A leucine on a target helix lies in the middle of this binding site, with nonpolar side chains around it and a glutamate one turn away. The target is a bacterial RNA ligase domain-containing protein, possibly just one domain of it.

Target sequence: MSNPTKDKVELESGNLTDFPKIYCPFIRQTFKVNRDDWKKFGSRLQLRSPEAYLVVDRVNPGYEWVFEDPETFAVEKLDGSNVKVLTEGGRLIKLQNRKNVIDPLQIIKGKTFLIEGVLMSASKGLIKPDGEQAGELIGPKLQGNPYKLDIHEWYPFDTAIDRLRYRSFEEHERTFDNWSDWFKDWLFSRYYTKRASKLGLTDKVMAEGVVFYNLKRKAEGKTWRAKLRRDMFDWYISDKIEIYNYDKKGRDEIEEQEKFD

Starting minibinder, 89 residues: MRISEEFFEKLVELFIKLFRKADKNGDNSEDLEEILEKLLILLFRILVKGDFDDDLDELLELLLELAELLGGNSEEARDIFDKIRRERR

Predicted structure:
């Protein structure tokens, strides 16, 4: 028989696992950049070293489904912080921000943005009364507030799947060049576009990227998610920072999608 | 739900305004902490589970008390409260 106090103690002594790592459908490779350019512009372009990890026109092994499966769909990748929400009987039991599991009643002092975002989402009917939901917290304190929010909002990934799809992805040939062109000039945030429309605004902001989903593969227990960001392409930095030896054909060597932590 | 969704969003915005003010002050009394904890529990229950009638009056009373403790004008809370009472009739 589960005792709420005993279950809470056991959860506090054991850490929850990290969010699952989601990989890119293209191979990424490391390219050196001009160090002087990097010193001038690297911080603004989020380069921590005079290197860039850029996509090349090669399918990441195991991610052929992103290109070949007609059931694959594309959803805006929201730019914020990963948060899990646990509820039971309509009560907020725990929050997990990245690796940190947090008791919401102990967070009132000084960590208002998590509670703020979760409450805003609750007011919009986005939170289940029972169970665990994963999502993206967005707002003023996160990632430079790209959506120009006054109040934080927690956006469940299932809601993003329902509301933030790019239908144009399904209508065009799935090639490196087509996606590079799309990401460069046309990948507008669907979240912001809907918000701006409700406010009578006509300006646009670029999305961070796309998450590709395949729910058939999910049901079969296979890899079913992949991500691609605008900052993974050479053109994202090339106007400011010279990139040495970039060729979209890439090198014969396969590199990790993300650096080791 | 046109009216109820907008209404709950305004209610949450009011709570957040007061919550941020309390957090900004940085020196919370035990009374203030108790009110905030009760508000969080009640508000979340109303928004997620939908136990509306029994908790709403207590929630509004606590919001008014919080606004007074923070040295603020209770007018916005009273306006929300009056609107809720009109819609319940």
């Amino acid at each position: 028989m589960s005792n709420p106090t005993k279950d809470k103690v056991e959860l506090e002594s054991g850490n929850l696992t990290d969010f699952p790592k989601i990989y890119c459908p293209f191979i990424r490779q490391t390219f050196k950049v001009n160090r002087d350019d990097w010193k001038k512009f690297g911080s603004r372009l989020q380069l921590r070293s005079p290197e860039a990890y850029l996509v090349v026109d090669r399918v990441n092994p195991g991610y052929e489904w992103v290109f070949e499966d007609p059931e694959t769909f594309a959803v805006e990748k929201l730019d914020g912080s990963n948060v899990k929400v646990l509820t039971e009987g309509g009560r907020l039991i725990k929050l997990q921000n990245r690796k940190n599991v947090i008791d919401p009643l102990q967070i009132i002092k000084g960590k208002t943005f998590l509670i703020e975002g979760v409450l805003m989402s609750a007011s919009k009917g986005l939170i289940k009364p029972d169970g665990e939901q994963a999502g993206e917290l967005i707002g003023p304190k996160l990632q430079g507030n790209p959506y120009k929010l006054d109040i934080h909002e927690w956006y469940p990934f299932d809601t993003a799947i329902d509301r933030l799809r790019y239908r144009s992805f399904e209508e065009h040939e799935r090639t490196f060049d087509n996606w590079s062109d799309w990401f460069k000039d046309w990948l507008f945030s669907r979240y912001y576009t809907k918000r701006a429309s409700k406010l009578g605004l006509t300006d646009k902001v670029m999305a961070e990227g796309v998450v590709f989903y395949n729910l058939k593969r999910k049901a079969e227990g296979k890899t079913w998610r992949a991500k691609l960001r605008r900052d993974m392409f050479d053109w994202y930095i090339s106007d400011k920072i010279e990139i040495y030896n970039y060729d979209k054909k890439g090198r014969d060597e396969i590199e990790e999608q993300e650096k080791f932590d | 739900m046109r009216i109820s969704e907008e209404f709950f969003e305004k209610l949450v915005e009011l709570f957040i305004k007061l919550f941020r003010k309390a957090d900004k002050n940085g020196d919370n009394s035990e009374d203030l902490e108790e009110i905030l904890e009760k508000l969080l529990i009640l508000l979340f229950r109303i928004l997620v589970k939908g136990d509306f009638d029994d908790d709403l009056d207590e929630l509004l009373e606590l919001l008014l008390e919080l606004a007074e403790l923070l040295g603020g004008n209770s007018e916005e809370a009273r306006d929300i409260f009056d609107k809720i009472r009109r819609e319940r009739r």

All structures and effects on binding here are computed predictions, not measurements. Each variant is made from the running best and compared with it, beginning with the starting design. Binder residues discussed are numbered below 50, and target residues from 87 upward.

## Variant 1

What does E5K + E9Y + K49H do?

Result: It ranks far worse and is dropped. Beforehand, helix 1's Glu5 and Glu9 lie by target Lys124, while helix 2's Lys49 grazes Gly89 and Gly90. Removing two negative charges near a lysine may hurt, but the variant has no reliable pose to show why it loses.

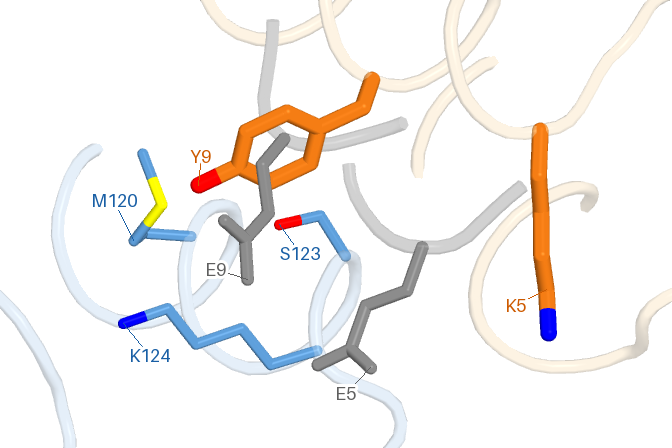
E5K + E9Y near target Ser123 and Lys124, with old side chains gray, new ones orange and target residues blue. The close-ups each come from a single predicted structure, whose polar contacts are dashed; some don't hold up in repeat predictions, and the text doesn't count them.

## Variant 2

How does L47G + K49L, in helix 2, fare?

Result: It is predicted to be helpful and becomes the running best. Gly47 gives up most of leucine's contact with target Ala122 and Ser123, while Leu49 settles against Gly90. Binder Glu9 gains contact with Ser123, and Glu13 with Met120, so removing bulk may let helix 1 sit closer.

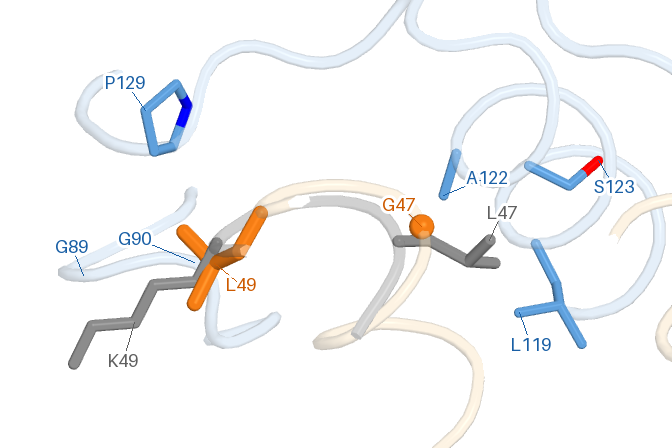
L47G + K49L beside target Gly90, Ala122 and Ser123.

## Variant 3

What follows from I16L + L40A?

Result: The pair is predicted to be harmful and is discarded. On helix 1, Leu16 keeps target Glu116 but trades Ile151 for Leu119 and Met120. On helix 2, Ala40 loses Ile115 and only skims Leu119, perhaps leaving a hydrophobic gap. Binder Phe44 also loses Gly90 and Arg91.

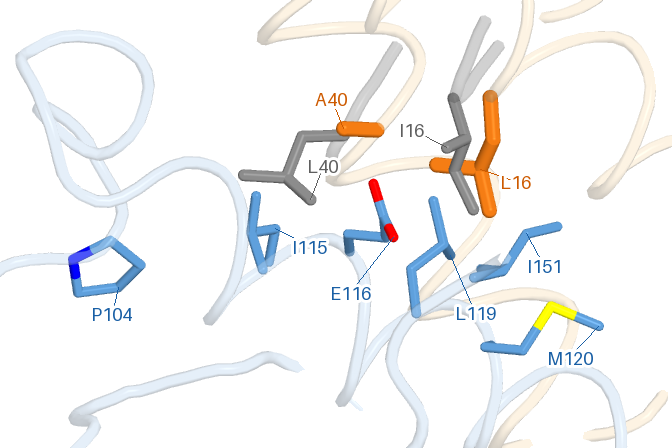
I16L + L40A with target Ile115, Glu116, Leu119 and Ile151.

## Variant 4

How does R20I + F44Y compare?

Result: It ranks far worse and is not kept. Helix 1's Arg20 normally forms a salt bridge with target Glu116 and a hydrogen bond to Asp150's backbone, both impossible for an isoleucine side chain. Helix 2's Phe44 nestles among target Leu92, Val118, Leu119 and Ile127, where a hydroxyl may be unwelcome. The variant cannot be placed confidently, and either edit could be responsible.

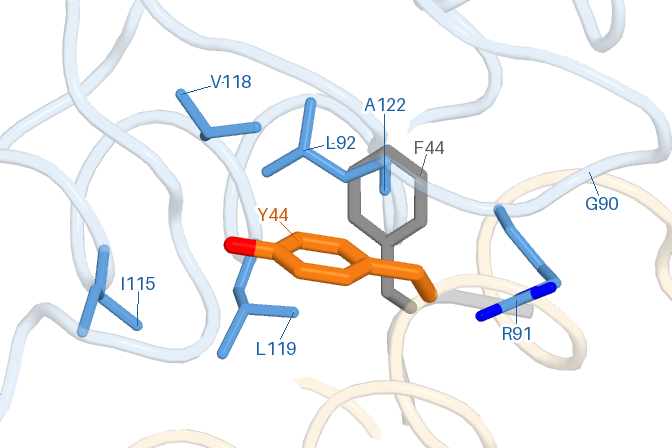
F44Y among target Leu92, Val118 and Leu119.

## Variant 5

What is the effect of L36I + L40I + R45E, all in helix 2?

Result: The set is predicted to be advantageous and is carried forward. Arg45 only brushes target Gly90, whereas Glu45 forms a salt bridge with Arg91, plausibly turning repulsion into attraction. Ile40 retains target Ile115, though it and binder Leu43 lose Leu119. Position 36 has no steady contact before or after. No single edit can be credited.

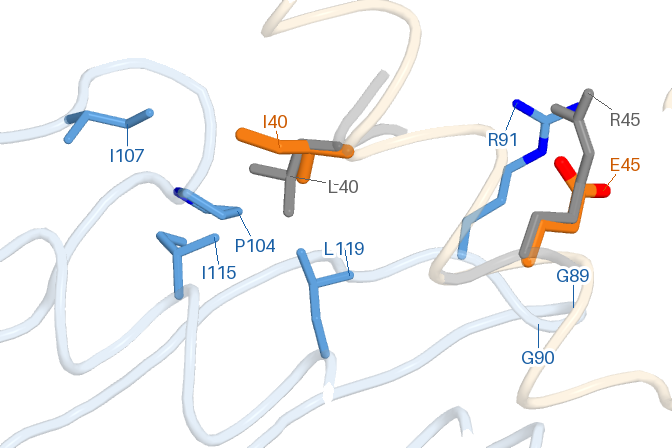
L40I + R45E near target Arg91, Ile115 and Leu119.

## Variant 6

How does the design respond to V12G + I16E + F19L, in helix 1?

Result: These edits are predicted to be severely damaging and are dropped. In the running best, Val12 rests on target Leu119, Met120 and Ser123, Ile16 on Glu116, Met120 and Ile151, and Phe19 on Ile107, Thr112 and Ile115. No dependable pose remains, possibly because nonpolar surface shrinks and a negative charge arrives beside Glu116.

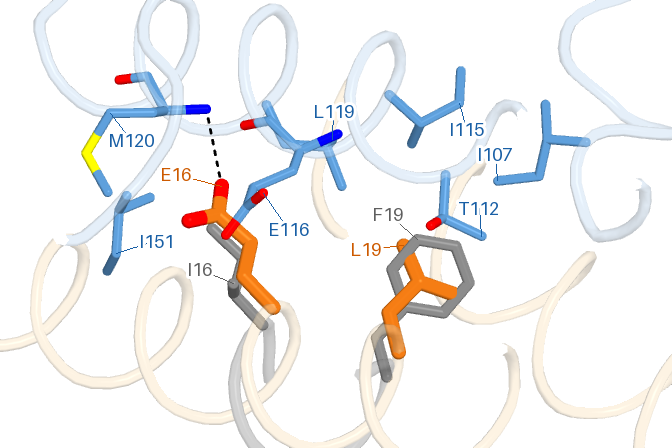
I16E + F19L with target Thr112, Ile115, Glu116 and Met120.

## Variant 7

Where does V12N + I41W + V48I rank?

Result: It ranks far worse, so the running best stands. Asn12 keeps target Ser123 but loses Leu119 and Met120. On helix 2, Trp41 adds Arg91 to its Leu105 contact, and Ile48 keeps valine's partners, Gly90, Ile127 and Pro129. A polar residue facing nonpolar surface at position 12 is a likely cost, though added bulk elsewhere may contribute.

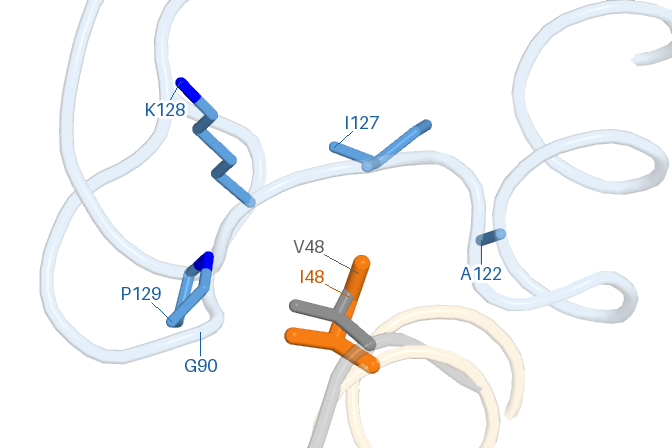
V48I beside target Gly90, Ile127 and Pro129.

## Variant 8

What happens with V12G + E37D?

Result: It is expected to reduce affinity sharply and is set aside. Gly12 holds none of valine's contacts, and helix 2's shorter Asp37 scarcely reaches target Leu105, which Glu37 lies against. Glycine both removes packing surface and tends to loosen helices, making it the stronger suspect.

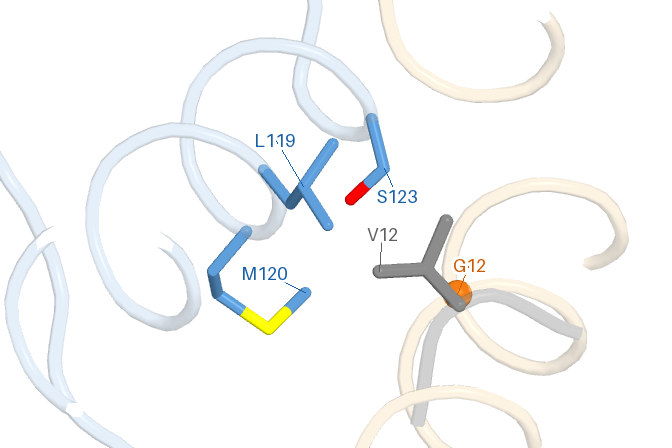
V12G facing target Leu119, Met120 and Ser123.

## Variant 9

What does E37Q + L49A do?

Result: It is predicted to be harmless, ranking about level, and is not adopted. Gln37 replaces packing against target Leu105 with a hydrogen bond to its backbone. Ala49 loses Gly90, as do binder Phe44 and Val48. These changes may cancel, or each may matter little.

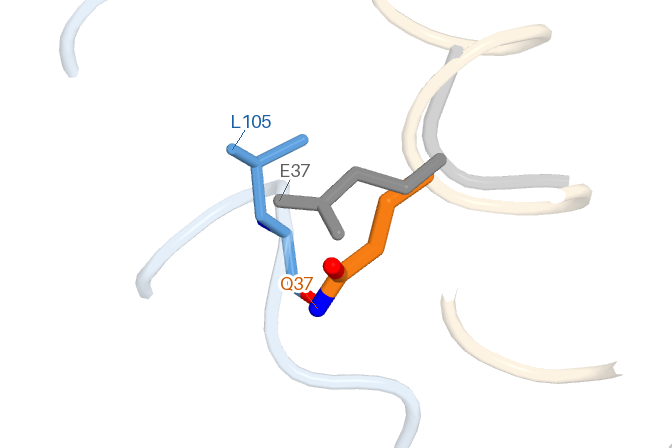
E37Q next to target Leu105.

## Variant 10

How does I41A + F44L fare?

Result: It ranks worse and is discarded. Ala41 still meets target Leu105. Leu44 keeps Leu92, Val118 and Leu119 but loses Thr87, Gly90, Arg91, Ala122 and Ile127, suggesting that it underfills the pocket the aromatic ring spans. Binder Glu13 also loses Met120.

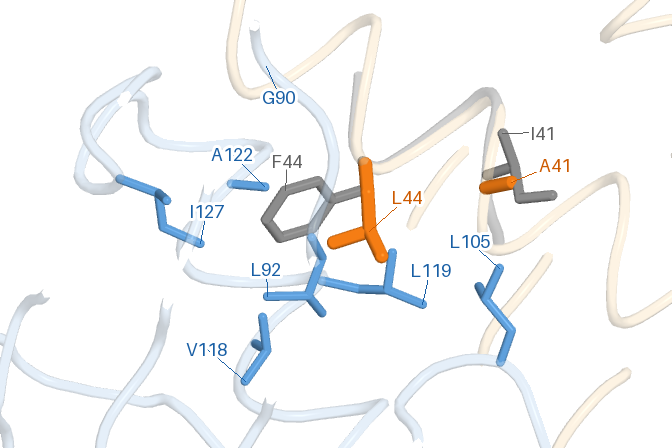
I41A + F44L with target Leu92, Leu105, Val118 and Ile127.

## Variant 11

What comes of V12Y + F15L, in helix 1?

Result: The pair is predicted to be very harmful and is dropped. The binder shifts, with Tyr12 leaving target Met120 and Ser123 for Ile115, Glu116 and a hydrogen bond to Thr112's backbone. Tyr12 still touches Leu119, but Leu15 loses it. Despite a new salt bridge from binder Glu33 to target Lys109, the shift suggests that tyrosine is too large for valine's place.

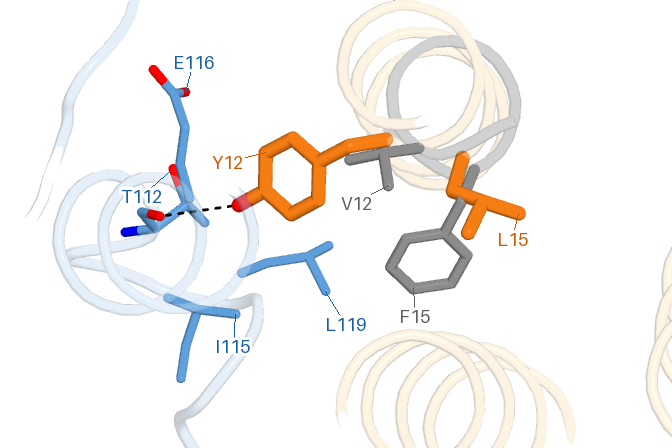
V12Y + F15L near target Thr112, Ile115, Glu116 and Leu119, with the old binder overlaid on the new pose.

## Variant 12

How does I16V + E37A compare?

Result: It is predicted to be tolerated, with no clear gain, and the running best stays. Val16 keeps target Glu116 but loses Met120 and Ile151, and Ala37 retains only a glancing contact with Leu105. Both positions appear to have some room for trimming.

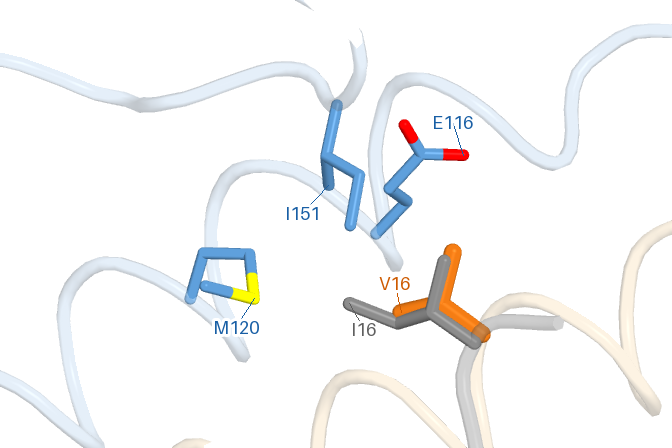
I16V beside target Glu116, Met120 and Ile151.

## Variant 13

Where does F44L + V48W rank?

Result: It ranks far worse and is not kept. Leu44 holds only target Arg91, Ala122 and Ile127, while Trp48 swaps Gly90 for Lys128. Binder Phe19 loses Ile115, and Leu49 loses Gly90. Extra bulk at position 48 apparently cannot replace the ring at 44.

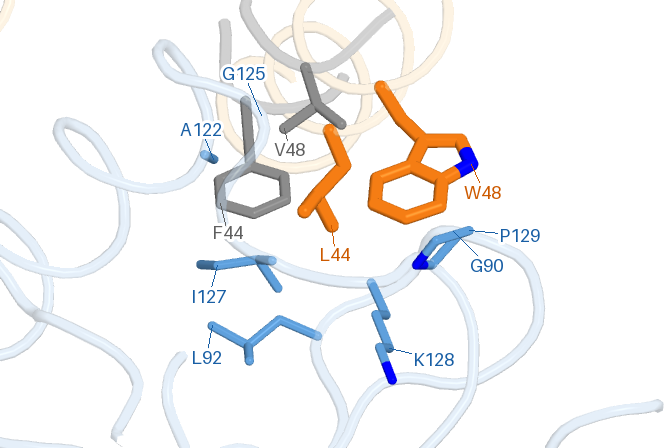
F44L + V48W near target Ala122, Ile127, Lys128 and Pro129, with the old binder overlaid on the new pose.

## Variant 14

What is the effect of E5Q + E37R?

Result: It is expected to enhance affinity and becomes the running best. Glu5 only grazes target Ser123, Lys124 and Gly125, whereas Gln5 hydrogen-bonds to the backbone of the first two. Its amide can donate hydrogen bonds, unlike a carboxylate, which may explain the gain. Arg37 lies against Leu105 just as glutamate does, but could also contribute.

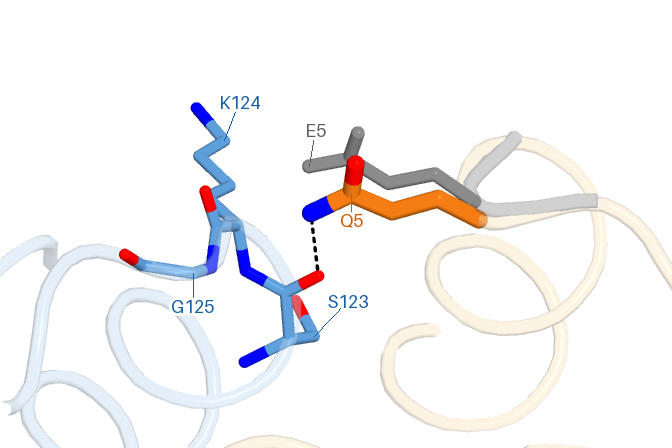
E5Q beside target Ser123, Lys124 and Gly125.

## Variant 15

What happens with I36N + F44K + E45I?

Result: The set is predicted to be highly damaging and is discarded. In the running best, Ile36 now touches target Ile107, Phe44 fills its pocket, and Glu45 only brushes Gly89, Gly90 and Arg91. The variant yields no trustworthy pose. Burying lysine's charge in a largely nonpolar pocket is a plausible cause.

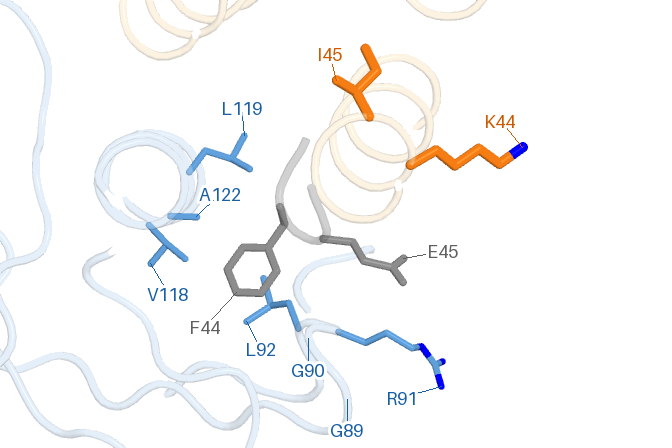
F44K + E45I near target Arg91, Leu92 and Val118, with the variant overlaid on the earlier design's pose.

## The final design

The overall best is variant 14, which carries E5Q + L36I + E37R + L40I + R45E + L47G + K49L. It ranks far better than the start, and its interface is predicted with confidence.

Final sequence: MRISQEFFEKLVELFIKLFRKADKNGDNSEDLEEIIRKLIILLFEIGVLGDFDDDLDELLELLLELAELLGGNSEEARDIFDKIRRERR

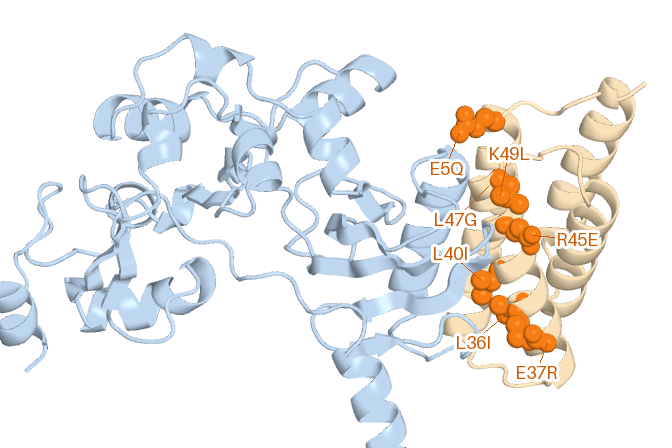
The final complex, with the target pale blue, the binder pale orange and side chains that differ from the start as orange spheres.

## What this target wants

The predictions favor two binder helices with well-fitted nonpolar side chains around target Leu119. The apparent anchors are a small, branched Val12 against Leu119 and Met120, and an aromatic Phe44 between the target's helix and strands. Every variant altering either ranks lower, though always alongside other edits. Binder Phe15, Ile16, Phe19, Ile40 and Val48 extend this surface.

At the edges, the favored design pairs Arg20 with target Glu116 and offers Gln5's amide to the backbone of Ser123 and Lys124. Position 37 accepts varied side chains, and position 47 can do without one. Glu45 may suit nearby Arg91, although their salt bridge does not persist in the final model.

The predictions argue against glycine, polar or bulky residues at 12, and against smaller, hydroxyl-bearing or charged replacements at 44. More tentatively, they disfavor alanine at 40 and a negative charge at 16.